User: A tryptophan sits in a loop beside the helices of this site on a Myb-like domain-containing protein from Coriobacteriales. How does an 81-residue minibinder meet it?

Target: MSAPRLGGTRPWSPEEDAALYEHYRKHGPSWPGWLAAGVDRTPGAISRRACLIGAAERRGDRWRPEEDEALRRLLGLLAERMARPPVTVAARIRELAARDAASRGDA

Starting binder: MSESEKAEKQIRELVEALQEFAKVIRTREQLEILQVAARIIYAFFIEPKKKGLLSEEFVEEVYEAFYKLDKLIKKFKEENA

Model: The structures and binding effects here all come from computation, with nothing measured. Binder Phe21, Gln30 and Ile33 gather around that tryptophan, Trp63. The binder's first two helices also cover the target's hydrophobic Leu74, Leu77, Leu78 and Ile93, flanked by salt bridges to target Glu67, Arg81, Asp100 and Arg104.

User: In what direction, if any, would L18K+E29Q move binding?

Model: Sharply downward, by prediction. In the binder's first helix, Leu18 rests on target Leu74, which lysine only grazes. Binder position 29 stays peripheral, while Glu32 loses its salt bridge to target Arg104. A charge beside the hydrophobic patch is the likelier culprit. The starting design remains the current lead.

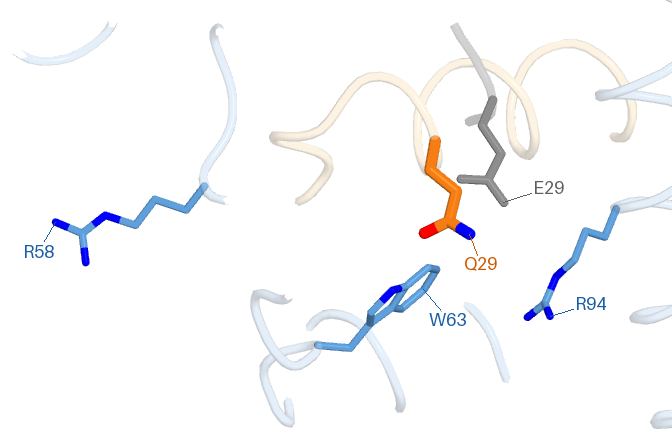
E29Q, with the old side chain gray, the new one orange, and target Arg58, Trp63 and Arg94 blue. Here and below, any dashes link polar atoms that lie close in one sampled model; the text goes by what most predictions agree on, which may be fewer bonds.

User: True or false: R28K+E29Y+E32P would cost the binder some binding.

Model: False; predicted binding is retained. In the binder's second helix, Tyr29 gains contact with target Asp61. Lys28 avoids a like-charge encounter with target Arg104, but Pro32 forfeits the salt bridge to it. These effects may cancel or simply be small, and the mutant is not kept.

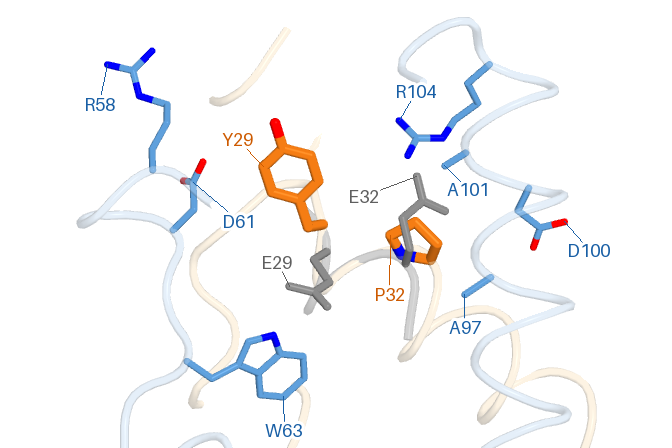
E32P+E29Y, with target residues including Asp61, Trp63, Ala97 and Arg104.

User: What's the verdict on I40M+P48D?

Model: Favourable: predicted binding improves. In the second helix, binder Met40 settles against target Ile93, which isoleucine only brushes. Binder Asp48 forms a salt bridge with target Arg81, where proline has no lasting contact. Either the longer, flexible side chain or the added charge pair could be responsible. This becomes the current lead.

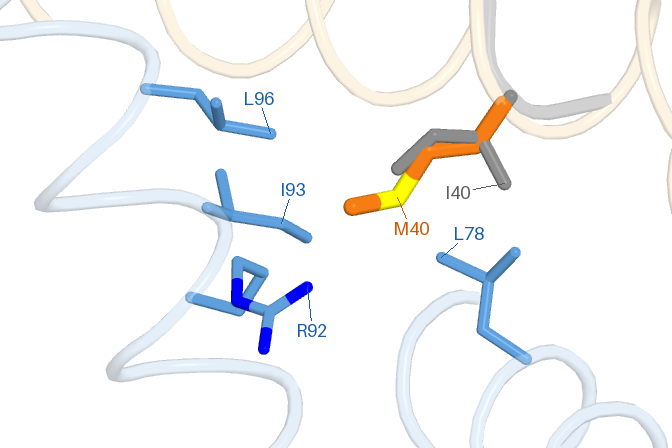
I40M, with target Leu78, Arg92, Ile93 and Leu96.

User: What's your best estimate: does R26H+A37E+N80S strengthen, weaken or preserve binding?

Model: Weakens it, by this prediction, so the lead stands. At binder loop position 26, histidine replaces a salt bridge to target Glu67 with a hydrogen bond. Binder Glu37 presses against target Leu74 and Ile93, where alanine makes little contact, and position 80 stays off the interface. Burying a carboxylate among hydrophobic residues is plausibly costly.

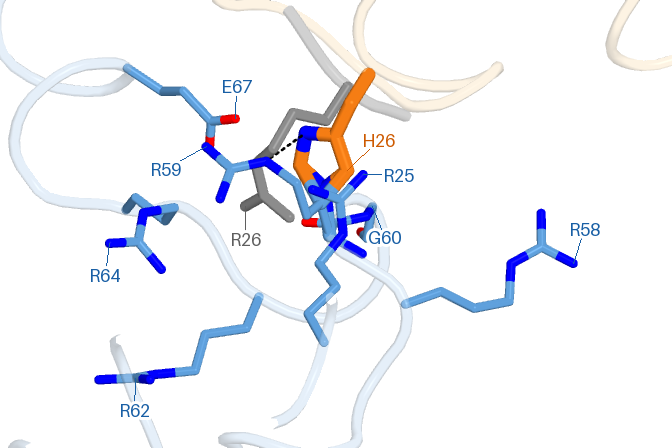
R26H, with target residues including Gly60, Arg62, Arg64 and Glu67.

User: Is the R28K+E32A mutant worse at binding than the current lead?

Model: No, it is modelled as equivalent and is not adopted. Binder Ala32 touches target Ala97, giving up the salt bridge to Arg104 but also the like-charge proximity to Asp100 and Asp106. Binder Lys28 again stays clear of target Arg104. That bridge appears dispensable when nearby repulsions go too.

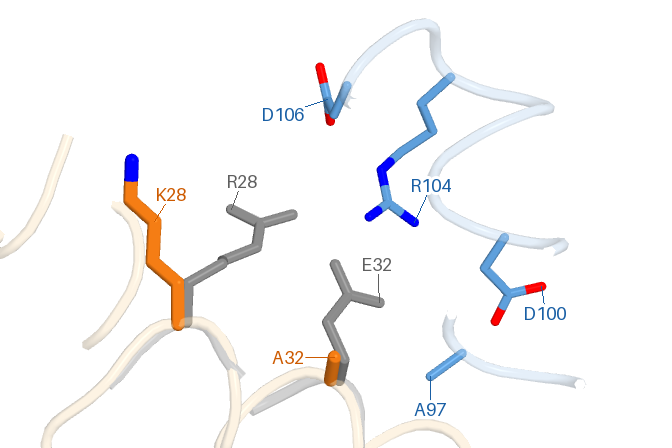
E32A+R28K, with target Ala97, Asp100, Arg104 and Asp106.

User: Is the L14W+V36L+R39K mutant a stronger binder?

Model: No, it's predicted to be much weaker. Binder Trp14 contacts target Arg81 in place of Leu78, binder Leu36 loses target Ala97, and binder Lys39 drops the salt bridge to target Asp100. The larger hydrophobic side chains may fit poorly, though no single change can be blamed. The lead holds.

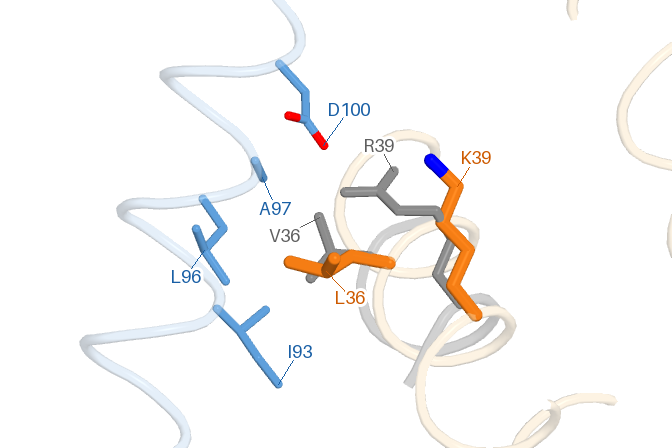
V36L+R39K, with target Ile93, Leu96, Ala97 and Asp100.

User: Which way, if any, would A17L+L18E+Q30N move binding?

Model: Far downward, as computed, so it is set aside. Binder Leu17 extends to target Leu77, but binder Glu18 lays a charge against target Leu74. Binder Asn30 keeps the hydrogen bond to target Glu67, while both it and binder Phe21 lose target Trp63. Either charge at position 18 now accompanies a large drop, suggesting a need for hydrophobicity there.

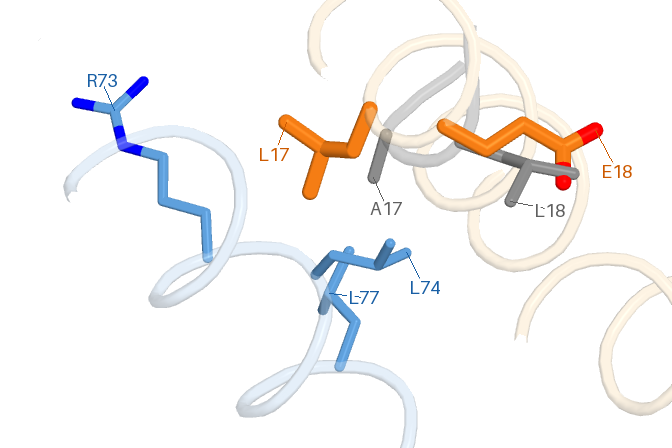
A17L+L18E, with target Arg73, Leu74 and Leu77.

User: True or false: L14Y+F44W would cost some binding.

Model: True, binding is predicted to fall, and the lead is unchanged. Binder Tyr14, like tryptophan there, trades target Leu78 for Arg81, although binder Trp44 picks up Leu78. Target Arg81 loses its hydrogen bond with binder Gln10 and its salt bridge with binder Asp48. The bigger rings may disturb that polar network.

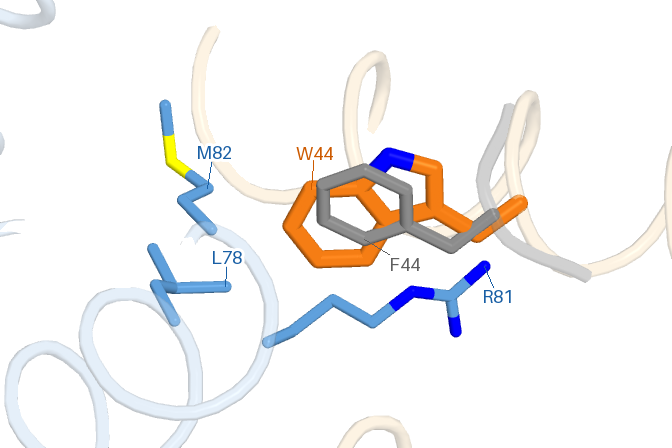
F44W, with target Leu78, Arg81 and Met82.

User: Would you estimate that E13D+R28L+D70N strengthens, weakens or preserves binding?

Model: Preserves it, by this prediction. Binder Asp13 lies against target Leu77 as glutamate does, and Asn70, in the binder's third helix, has no stable target contact. Binder Leu28 removes a positive charge near target Arg104 without evident benefit. None of these is carried forward from this mutant.

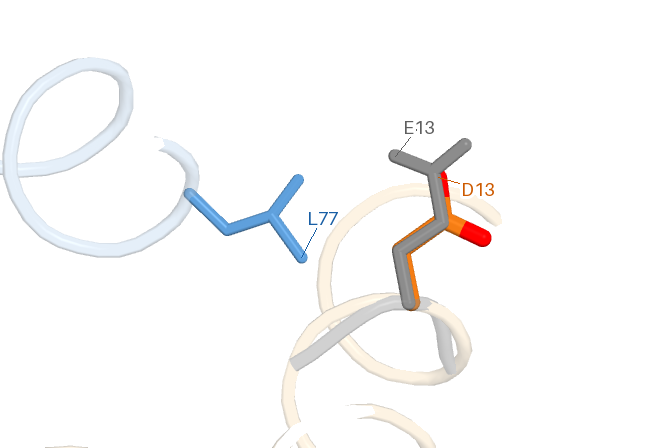
E13D, with target Leu77.

User: Does the F21V+V24H+Q30L mutant bind worse than the current lead?

Model: Yes, it is predicted to be worse and is dropped. Binder Val21 keeps target Ala70, Leu71 and Leu74 but no longer reaches Trp63. Binder Leu30 touches Trp63 yet cannot hydrogen-bond to target Glu67, while binder His24 adds contact with target Glu66. The lost aromatic contact and hydrogen bond are both plausible causes.

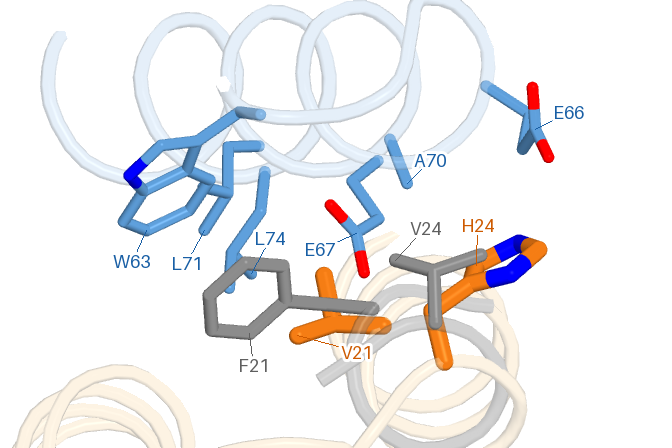
F21V+V24H, with target Trp63, Glu66, Glu67, Ala70, Leu71 and Leu74.

User: Is the E13D+A81L mutant a stronger binder?

Model: No, it is expected to bind about as well, so the lead stays. Binder Asp13 again maintains contact with target Leu77. Neither alanine nor leucine at the binder's C-terminus engages the target, so the extra hydrophobic surface seems to go unused.

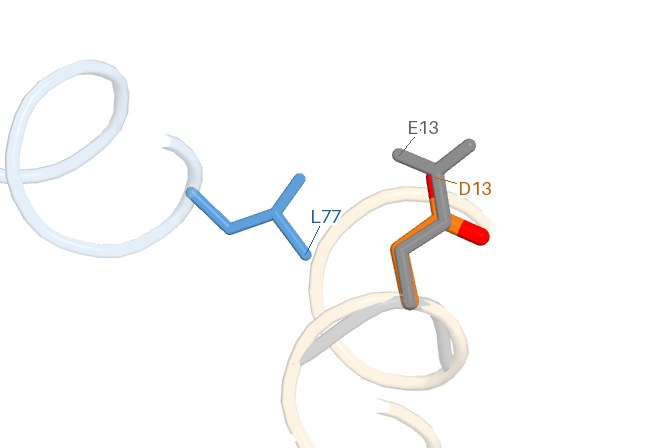
E13D beside target Leu77.

User: In what direction, if any, would E16K+R26H move binding?

Model: No direction; predicted binding stays put, as does the lead. Binder Lys16 loses a faint contact with target Arg73, and binder His26 again hydrogen-bonds to target Glu67 in place of the salt bridge. Histidine's tolerance here points toward A37E as the liability in R26H+A37E+N80S, without proving it.

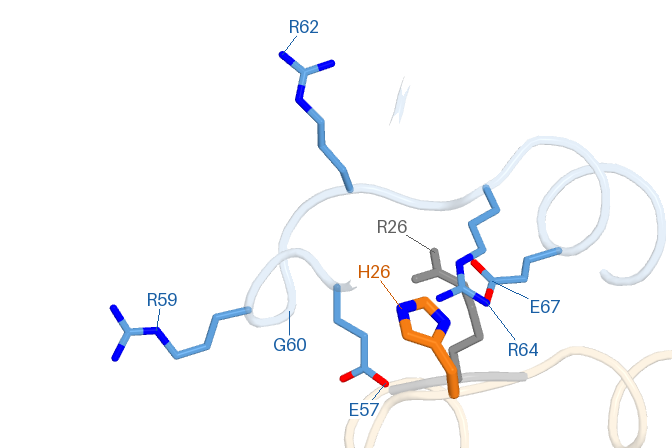
R26H, with target residues including Arg62, Arg64 and Glu67.

User: True or false: E13D+R28K+K77R would cost the binder some binding.

Model: False; it gains predicted binding and becomes the current lead. Binder Asp13 retains target Leu77, and binder Lys28 leaves target Arg104 to skim Asp106. From the third helix, binder Arg77 now rests against Arg104. Arginines can stack despite their like charges, and the other changes appear earlier in neutral mutants, so K77R is a reasonable guess. Still, the contacts do not clearly explain the gain.

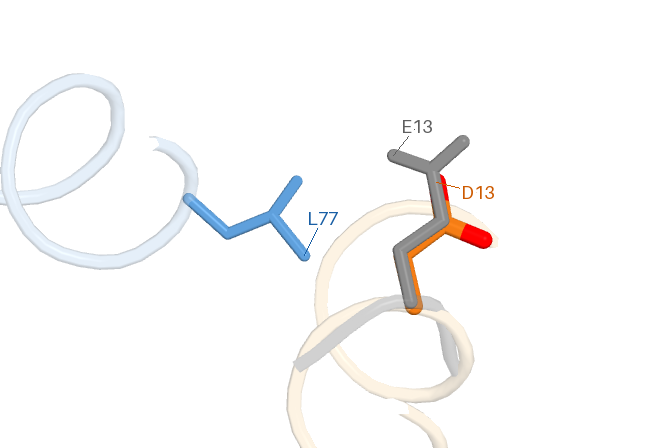
E13D, shown with target Leu77.

User: What's the verdict on L18V+N80M?

Model: Neutral. Computed binding is unchanged, and the lead stands. Binder Val18 preserves leucine's contact with target Leu74, and Met80 of the binder stays off the interface, although binder Ile41 loses target Leu78. A smaller side chain at position 18 seems acceptable if it remains hydrophobic.

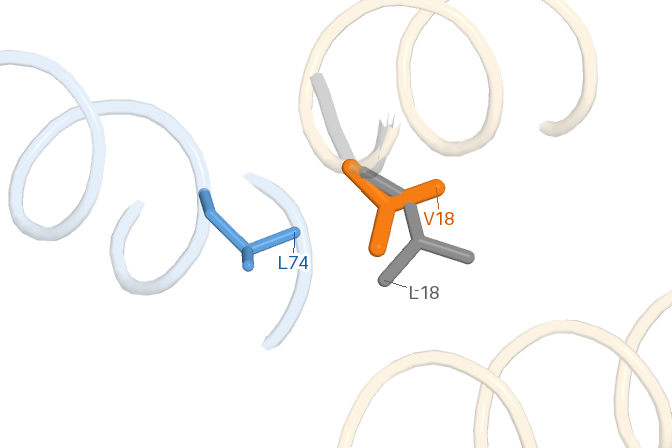
L18V, with target Leu74.

User: By your best estimate, does A17I+F21Y+R39K strengthen, weaken or preserve binding?

Model: Weakens it, as modelled, so it is not kept. Binder Ile17 adds target Arg73 and Leu77, and binder Lys39 retains the salt bridge to target Asp100 this time. However, binder Tyr21 and Ile33 lose target Trp63, and binder Leu18 loses target Leu74. The added hydroxyl or the bulk at position 17 may shift the fit.

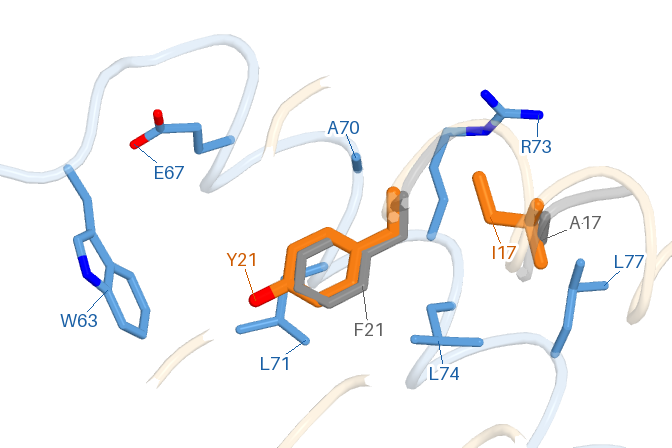
F21Y+A17I, with target residues including Trp63, Arg73, Leu74 and Leu77.

User: Is the E16N+L18S+F21M mutant worse at binding than the current lead?

Model: Yes, the prediction is worse, and the lead holds. Binder Ser18 hardly reaches target Leu74, and binder Met21 loses target Trp63 and Leu74. Binder Asn16 gives up only a glancing contact with target Arg73, so thinner hydrophobic coverage is the likelier explanation.

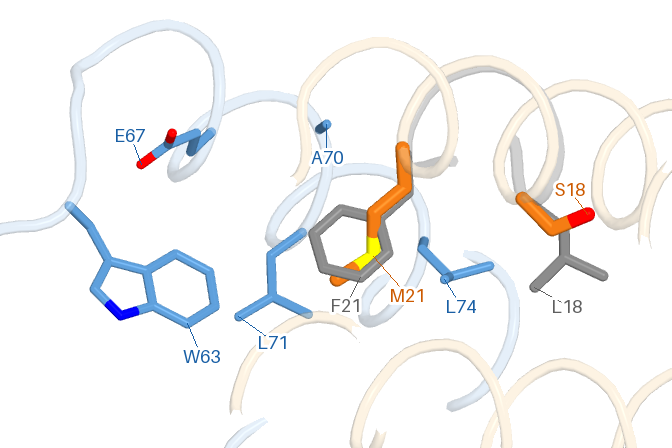
F21M+L18S, with target Trp63, Glu67, Ala70, Leu71 and Leu74.

User: Which design comes out best overall?

Model: The one carrying E13D+R28K+I40M+P48D+K77R. It is predicted to bind better than the starting design, and its interface is modelled with confidence.

Final binder: MSESEKAEKQIRDLVEALQEFAKVIRTKEQLEILQVAARMIYAFFIEDKKKGLLSEEFVEEVYEAFYKLDKLIKKFREENA

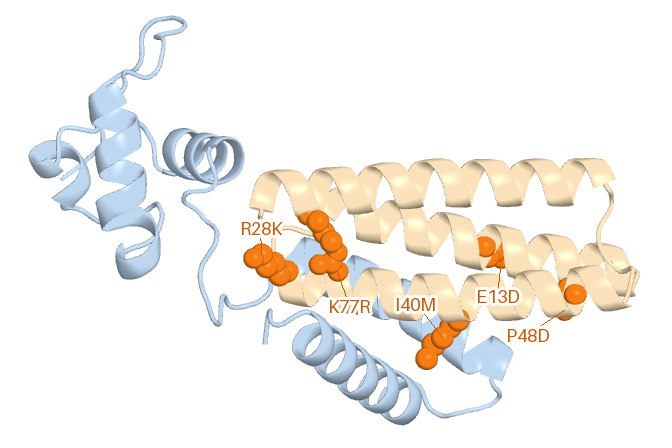
The whole final complex, with the target pale blue, the binder pale orange, and side chains that differ from the start as orange spheres.

User: What does this target want from a binder?

Model: The predictions favour a closely fitted hydrophobic centre. On the binder's first helix, that means phenylalanine at 21 against target Trp63 and Leu74, leucine or valine at 18 against Leu74, and leucine at 14 against target Leu77 and Leu78. On the second, binder Ile33, Val36 and Met40 cover target Ile93.

Around that centre, they favour polar partners: binder Gln10, Glu47 and Asp48 for target Arg81, binder Gln30 and arginine or histidine at 26 for target Glu67, and binder Arg39 for target Asp100. Binder Arg77 against target Arg104 may help, while binder positions 13, 28 and 32 tolerate the replacements tried.

They disfavour charged or small polar residues at binder position 18, bulky aromatics at 14, replacing Phe21, and probably an acid at 37 or extra bulk at 17. Because every mutant combines changes, each of these preferences remains an inference.